# Designing a minibinder for a KfrA domain-containing protein

The target is the KfrA N-terminal DNA-binding domain-containing protein from Psychrosphaera haliotis.

Target sequence: MNTNEVLAICKQLALEGKQPSVALVKTRMTGPKVLPLIIEGIKQYSANPNIALEKHETHVESELTDKLRIMQLERDAMELKKQVEELKVIIKKLTS

Starting binder sequence: NNNPSGEEARVMARSSRTLIRIIRLIIEVMRLARRSPKHRKRLAKIARLLIKLAIELIESVAKA

The two are predicted to dock like this:
């Protein structure tokens, strides 16, 4: 486990208007709750809040953007399915 | 009144544009799958659908 998860949780708490703390971070962690790692991550975030933004961009923001893009791809694929079905009918009528 | 050769040309042009869109979307799905292995199963499902659609459209046009 590295501090990237801790930094991301700190950013989320700040966006919610909450003060990052060991207890709050510990509650939200999915991996091992290693106390020195949590403390180090909170210290890093307090010293440089932009470090969470940088790691957020390469890790968390990228994942959110990917999820939104996947949803759009699914919608586009369903629209294309509809268009192909229409074209198949039209083309069959032309060959009759 | 109607122009049958014009209608056939419009339908074939629409078919070509639709096929190009399908191919572009397949390329985007593959690029995203390399970038986000976590979503590979969802993206593979999308890719399989798009490939099926392309084949069906090509077969329809070929039989015309």
């Amino acid at each position: 486990m590295n501090t990237n998860e801790v930094l991301a949780i700190c950013k989320q708490l700040a966006l919610e208007g909450k003060q990052p703390s060991v207890a709050l971070v510990k509650t939200r962690m999915t991996g091992p709750k290693v106390l020195p790692l949590i403390i180090e991550g909170i210290k890093q975030y307090s010293a440089n809040p932009n470090i969470a933004l940088e790691k957020h961009e390469t890790h968390v923001e990228s994942e959110l953007t990917d999820k939104l893009r996947i949803m759009q791809l699914e919608r586009d694929a369903m629209e294309l399915k509809k268009q192909v079905e229409e074209l198949k009918v039209i083309i069959k009528k032309l060959t009759s | 009144n109607n122009n049958p050769s014009g209608e056939e040309a419009r339908v074939m042009a629409r078919s070509s544009r639709t096929l190009i869109r399908i191919i572009r979307l397949i390329i985007e799905v593959m690029r995203l799958a390399r970038r986000s292995p976590k979503h590979r199963k969802r993206l593979a499902k999308i890719a399989r659908l798009l490939i099926k659609l392309a084949i069906e459209l090509i077969e329809s046009v070929a039989k015309a």

All structures and binding effects described here are computed, and none has been measured.

## Design 1

The starting binder receives V11→A, S15→N, R42→Y and K63→R, and predicted binding is much weaker. In the binder's first helix, V11 rests against the target's I90, I91 and L94, which the smaller alanine only grazes. In the second helix, Y42 replaces a salt bridge to target E74 with a hydrogen bond. Binder N15 gains contact with target I91, while R63 finds no steady partner. Lost hydrophobic contact and lost charge pairing are both plausible causes. The starting binder remains the running best.

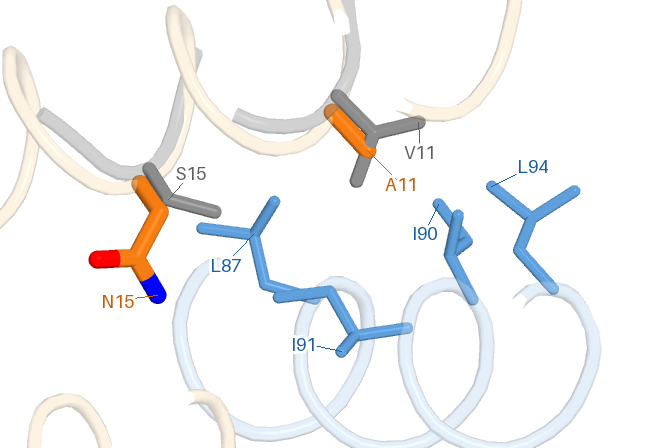
V11→A and S15→N near target L87, I90, I91 and L94, with old side chains gray, new ones orange and target residues blue. Only one of the repeated predictions is pictured each time, with dashes for its possible hydrogen bonds; the text goes by what most predictions agree on, which may be fewer bonds.

## Design 2

With L32→F and H39→Y, predicted binding is about the same. Late in the first helix, the binder's L32 contacts target D66, R69 and I70, and the larger phenylalanine adds L73. In the connecting loop, Y39 lies against target D66, K67 and I70 but lacks the histidine's hydrogen bond to target E63. The extra contact brings no net gain, and neither mutation is kept.

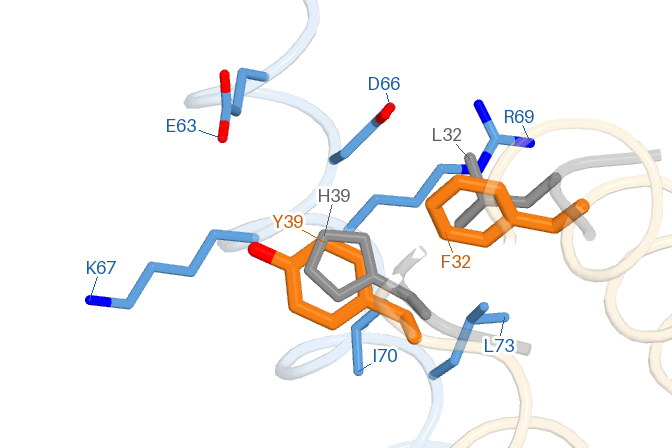
L32→F and H39→Y with target E63, D66, K67, R69, I70 and L73.

## Design 3

Pairing L32→F with S36→H also leaves predicted binding essentially unchanged. The binder's F32 again reaches target L73, but binder L25 shifts away from that residue toward target A77 and L80. The loop's H36 makes less contact with target D66 than serine does. Contacts seem to be redistributed more than improved, and the starting binder stays.

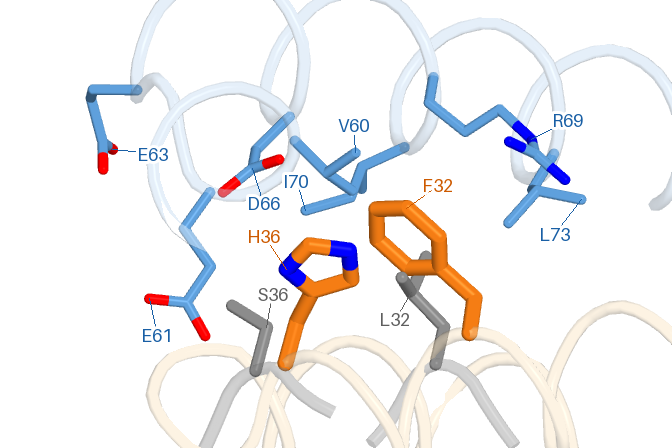
L32→F and S36→H beside target E63, D66, R69, I70 and L73.

## Design 4

The mutations H39→Y and A64→L give stronger predicted binding. The binder's Y39 retains contact with target K67 and I70, without the hydrogen bond to E63. At the binder's C-terminus, alanine only skims target I91 and T95, whereas leucine settles against I91 and L94. Binder S60 also gains contact with target I91. Better coverage of this hydrophobic patch is a likely explanation, although neither mutation is tested alone. Both are carried forward in the new running best.

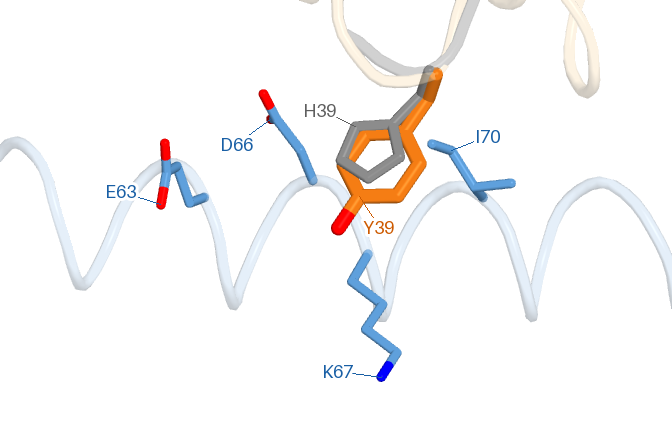
H39→Y with target E63, D66, K67 and I70.

## Design 5

Predicted binding is weaker after V11→I, Y39→H, S60→A and L64→A. The binder's I11 keeps target I90 and L94 but loses I91, and A64 gives up leucine's close fit against I91 and L94. Binder H39 and A60 preserve their predecessors' contacts. The pattern suggests that coverage of the target's I91 and L94 matters, though the four effects cannot be separated. Design 4 remains the running best.

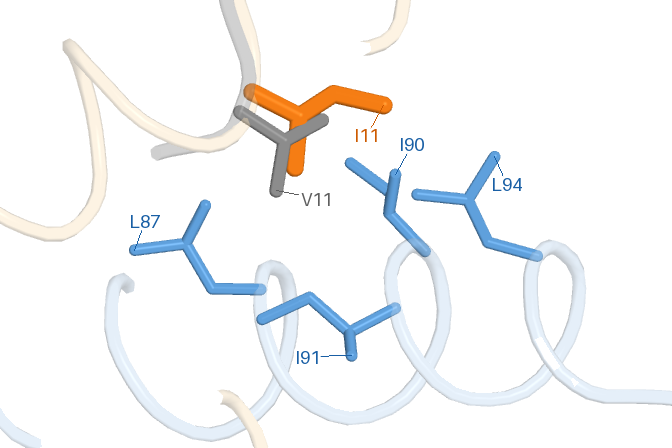
V11→I near target L87, I90, I91 and L94.

## Design 6

Combining Y39→G, L49→F, S60→A and K63→S makes little difference to predicted binding. Without a side chain, the binder's G39 loses target K67 and nearly loses I70. In the second helix, F49 lies against target A77 and K81, which leucine only brushes. Binder A60 and S63 make slight contacts. Either the new ring offsets the lost one, or tyrosine at 39 contributes little. None of these mutations is kept.

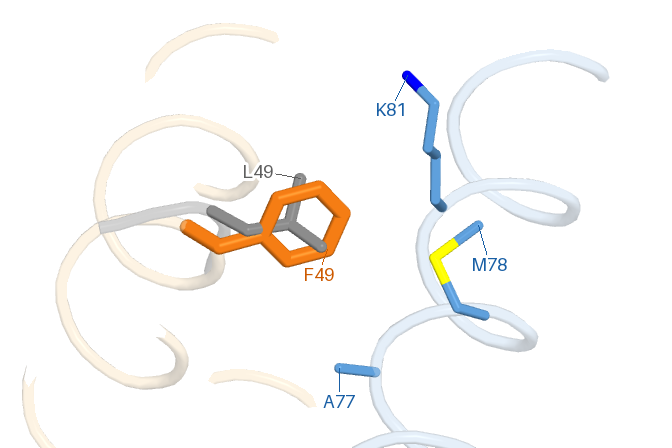
L49→F with target A77, M78 and K81.

## Design 7

R24→A and L32→F leave predicted binding about level with the running best. Binder position 24 has no steady target contact as either arginine or alanine. F32 adds target L73 as before, while the binder loses S36's hydrogen bond to target D66 and L25's contact with target A77. These losses may cancel what the ring adds, and design 4 stays.

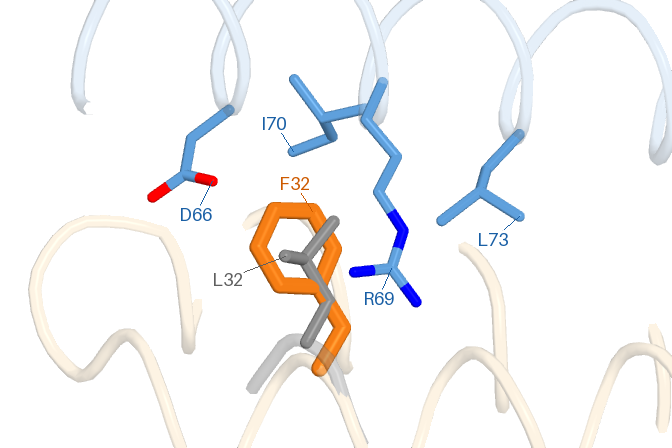
L32→F beside target D66, R69, I70 and L73.

## Design 8

When L32→F accompanies S60→A, predicted binding is again much the same. The binder's F32 reaches target L73, with the same losses at binder L25 and S36. Near the end of the second helix, A60 meets target I91 just as serine does, suggesting that this contact needs no hydroxyl group. The running best is unchanged.

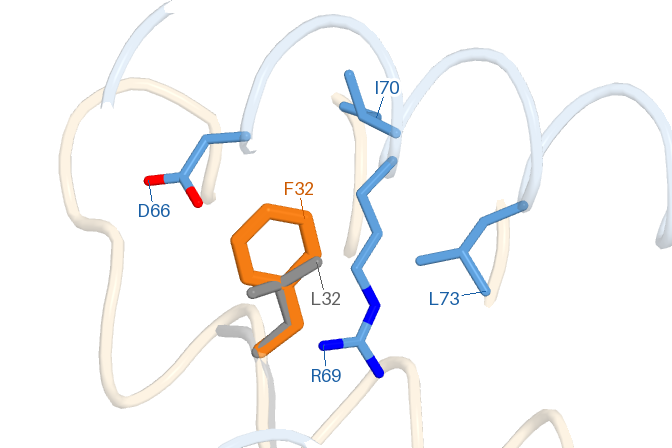
L32→F with target D66, R69, I70 and L73, with the old binder laid onto the new pose.

## Design 9

S5→L and A47→L produce no clear change in predicted binding. These binder positions, one in each helix, have no steady target contact before or after mutation. A larger hydrophobic side chain generally helps an interface only if it has a surface to cover, and these leucines find none on the target. Neither is kept.

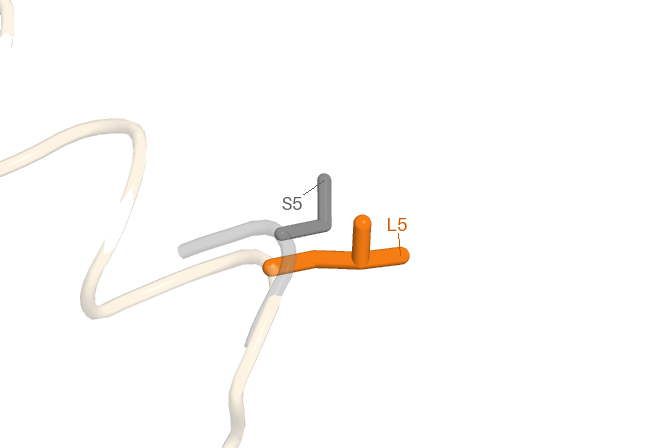
S5→L, with no target residue close enough to be drawn.

## Design 10

With R14→Y and E28→Q in the first helix, predicted binding holds roughly steady. The binder's Y14 trades a salt bridge to target E86 for a hydrogen bond and still lies against target L87. Binder Q28 loses the salt bridge to target R69 and most of its contact with L73. Neither charge pair appears essential, perhaps because water competes for such groups at an interface's edge. Design 4 remains the running best.

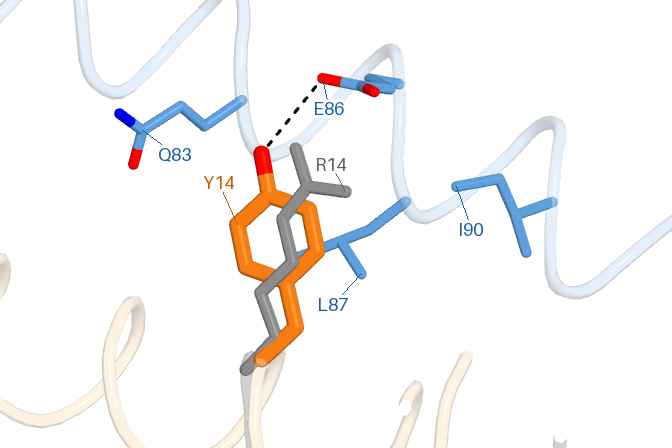
R14→Y with target Q83, E86, L87 and I90.

## Design 11

Introducing R14→S and I22→Q makes predicted binding weaker. The binder's short S14 loses target E86 and scarcely reaches L87, and binder Q22 puts a polar amide against target L80 in place of a hydrocarbon. Binder T18 and L53 also lose target L87 and L80, respectively. Since tyrosine is tolerated at 14, poorer coverage of these leucines is a likelier cause than the lost charge. Both mutations are discarded.

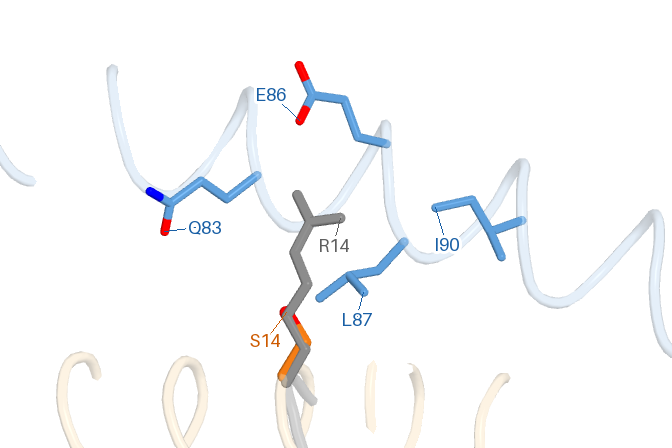
R14→S near target Q83, E86, L87 and I90.

## Design 12

Together, E8→R, I20→R, L32→F and L43→A make predicted binding stronger. The binder's F32 adds target L73, while A43, in the second helix, largely withdraws from target I70 and binder I46 gains contact with it. Binder R8, like the glutamate, only grazes target L94, and position 20 still has no steady partner.

Because L32→F brings no gain in earlier combinations, it cannot simply take the credit. The smaller A43 may let its neighbors fit better, or the added positive charge may suit the target's acidic residues, but the contacts do not settle this. All four mutations enter the new running best.

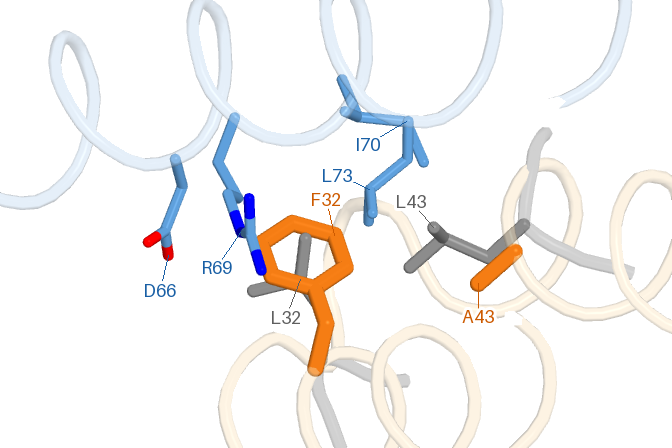
L32→F and L43→A with target D66, R69, I70 and L73.

## Design 13

Predicted binding hardly moves with S15→A and S16→M. In the binder's first helix, S15 lightly touches target L87 and I91, and alanine retains only the slight contact with L87. Position 16 makes no steady contact with either side chain. These positions seem to contribute little, and design 12 stays.

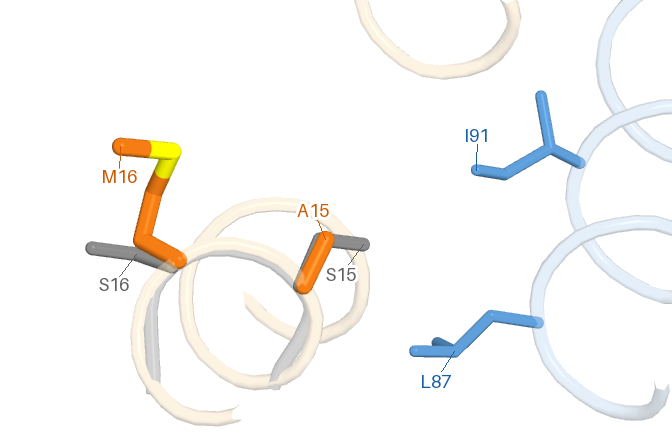
S15→A and S16→M near target L87 and I91.

## Design 14

The pair S36→H and S60→A yields similar predicted binding. The binder's H36 preserves serine's hydrogen bond to target D66 and also rests against that residue, while A60 maintains contact with target I91. Nearby, binder K38 loses its salt bridge to target E63. Each replacement appears to do its predecessor's job, and neither is kept.

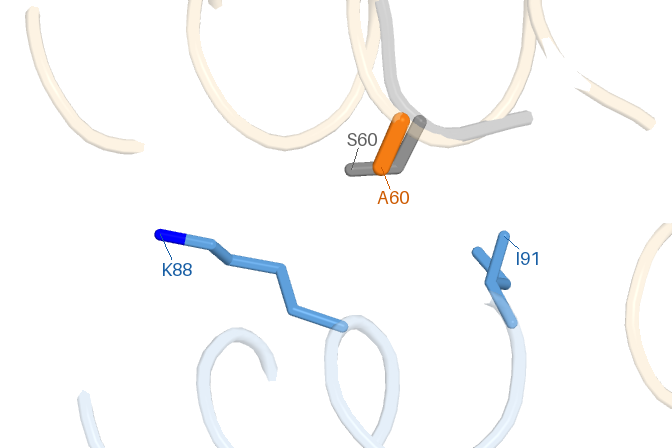
S60→A with target K88 and I91.

## Design 15

After V11→L, L25→Q, V29→M and L57→P, predicted binding is much weaker. The binder's L11 loses target I91. Midway along the first helix, Q25 keeps target L80 and hydrogen-bonds to the backbone of L73, but gives up leucine's contacts with D76 and A77. Binder M29 retains target L73, whereas P57 loses both V84 and L87. Proline lacks a backbone NH and may also distort the second helix, making it a prime suspect among the four. The running best stays.

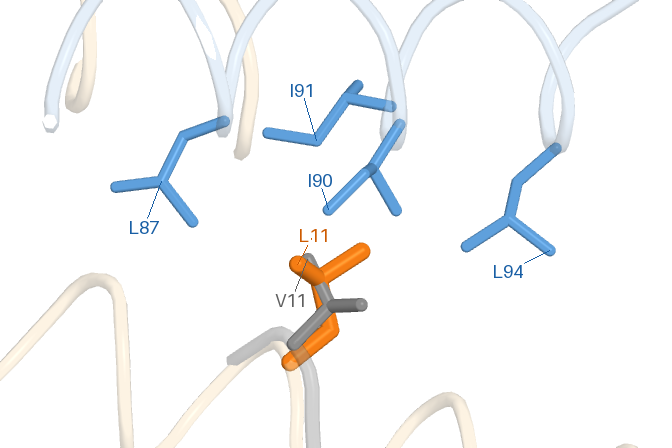
V11→L beside target L87, I90, I91 and L94.

## Design 16

L25→Q, R42→Q, L57→V and L64→N result in weaker predicted binding. The binder's Q25 again loses target D76 and A77, and Q42 reduces the salt bridge with target E74 to a hydrogen bond. Binder V57 keeps target V84 and L87, while N64 contacts I91 and T95 but loses L94. Polar amides at 25 and 64 probably suit these largely nonpolar surfaces poorly, though the lost charge may contribute. Design 12 remains the running best.

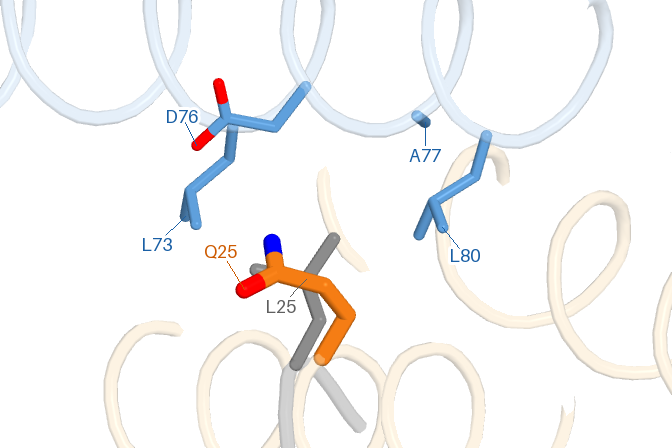
L25→Q with target L73, D76, A77 and L80.

## Design 17

The mutations F32→V and L64→R lead to much weaker predicted binding. The binder's short V32 retains target R69 but loses D66, I70 and L73. Charged R64 leaves the target's hydrophobic I91 and L94 and only brushes T95. Contact is thus stripped from both ends of the interface, which probably explains the size of the drop. Neither mutation is kept.

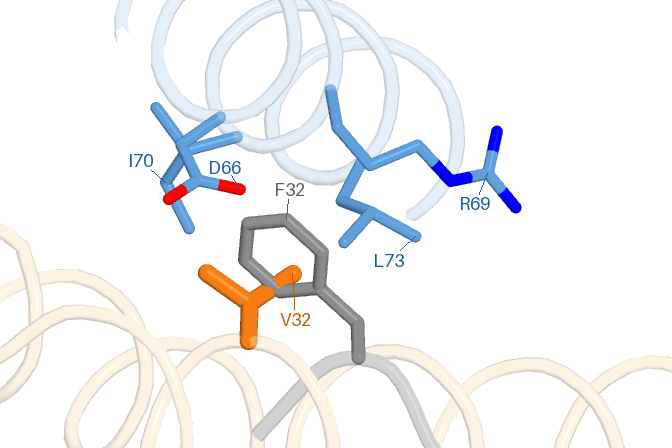
F32→V near target D66, R69, I70 and L73.

## Design 18

With S16→M and S36→H, predicted binding stays about where it is. The binder's M16 again finds no steady partner, and H36 hydrogen-bonds to target D66 as serine does. Binder L64 loses target L94 without an evident penalty, so that single contact may be dispensable. The running best is unchanged.

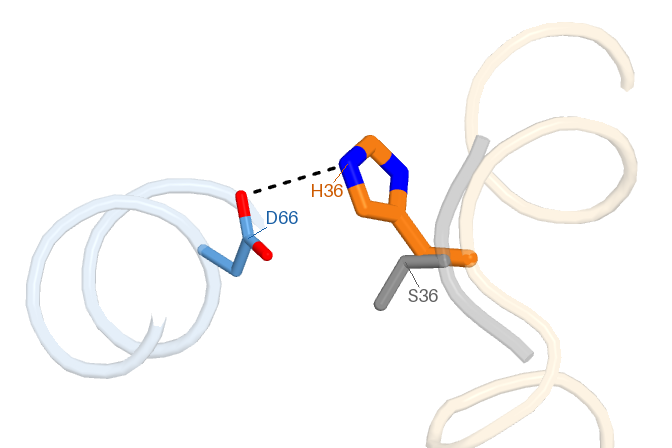
S36→H with target D66.

## Design 19

Shortening two side chains in the second helix, through I46→A and L53→V, leaves predicted binding comparable. The binder's A46 loses isoleucine's contacts with target I70, L73 and E74, while V53 keeps K81 and V84. Binder L49 and L50 gain target K81 and L80, respectively, which may compensate. These mutations are not carried forward.

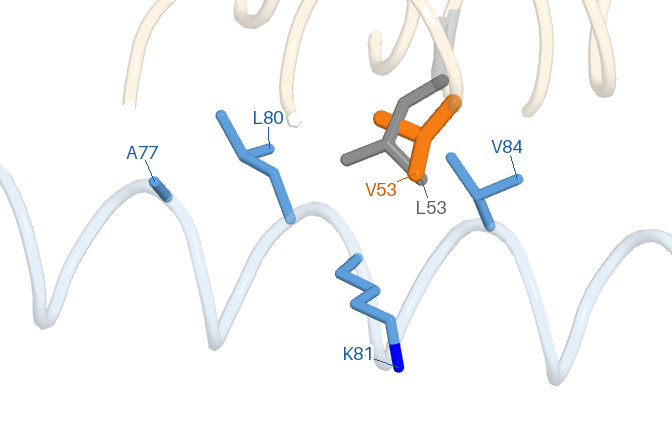
L53→V with target A77, L80, K81 and V84.

## What this target wants from a binder

The best overall is design 12, with stronger predicted binding than the starting binder and a confidently modelled interface. It carries E8→R, I20→R, L32→F, H39→Y, L43→A and A64→L.

Final binder sequence: NNNPSGERARVMARSSRTLRRIIRLIIEVMRFARRSPKYRKRAAKIARLLIKLAIELIESVAKL

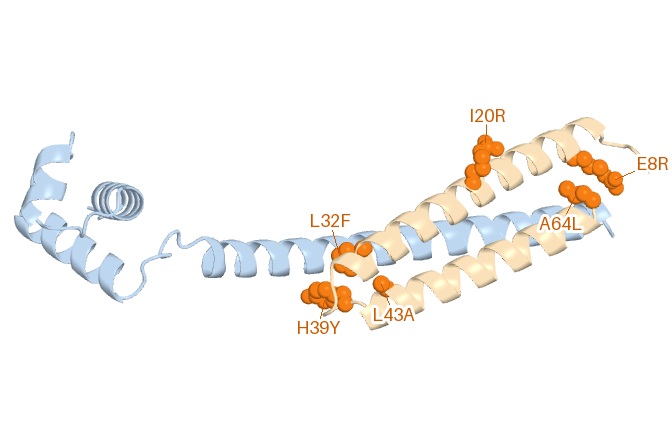
The final complex, with the target pale blue, the binder pale orange and side chains that differ from the start shown as orange spheres.

The predictions favor two binder helices covering a long hydrophobic stripe on the target, from I70 to L94. Since every design combines mutations, the preferences at individual positions are inferences.

At one end, the target's I90, I91 and L94 appear best served by valine at binder position 11 and leucine at 64, with serine or alanine at 60. In the middle, the predictions favor nonpolar binder residues at 22, 25 and 57 against target A77, L80, V84 and L87, and a long side chain at 14, either arginine or tyrosine, to reach L87. At the other end, binder position 32 suits leucine or phenylalanine against target R69 and I70, with phenylalanine also reaching L73.

Along the polar edge, serine or histidine at binder position 36 can hydrogen-bond to target D66. Binder R42 is worth retaining opposite target E74, since both designs that replace it have weaker predicted binding. Binder positions 39, 46 and 53 accept smaller residues in the combinations tried.

The predictions argue against shrinking binder positions 11, 14 or 32, placing polar or charged side chains at 22, 25 or 64, and putting proline at 57. They show no benefit from added hydrophobic bulk at binder positions 5, 16 and 47, which make no steady contact with the target.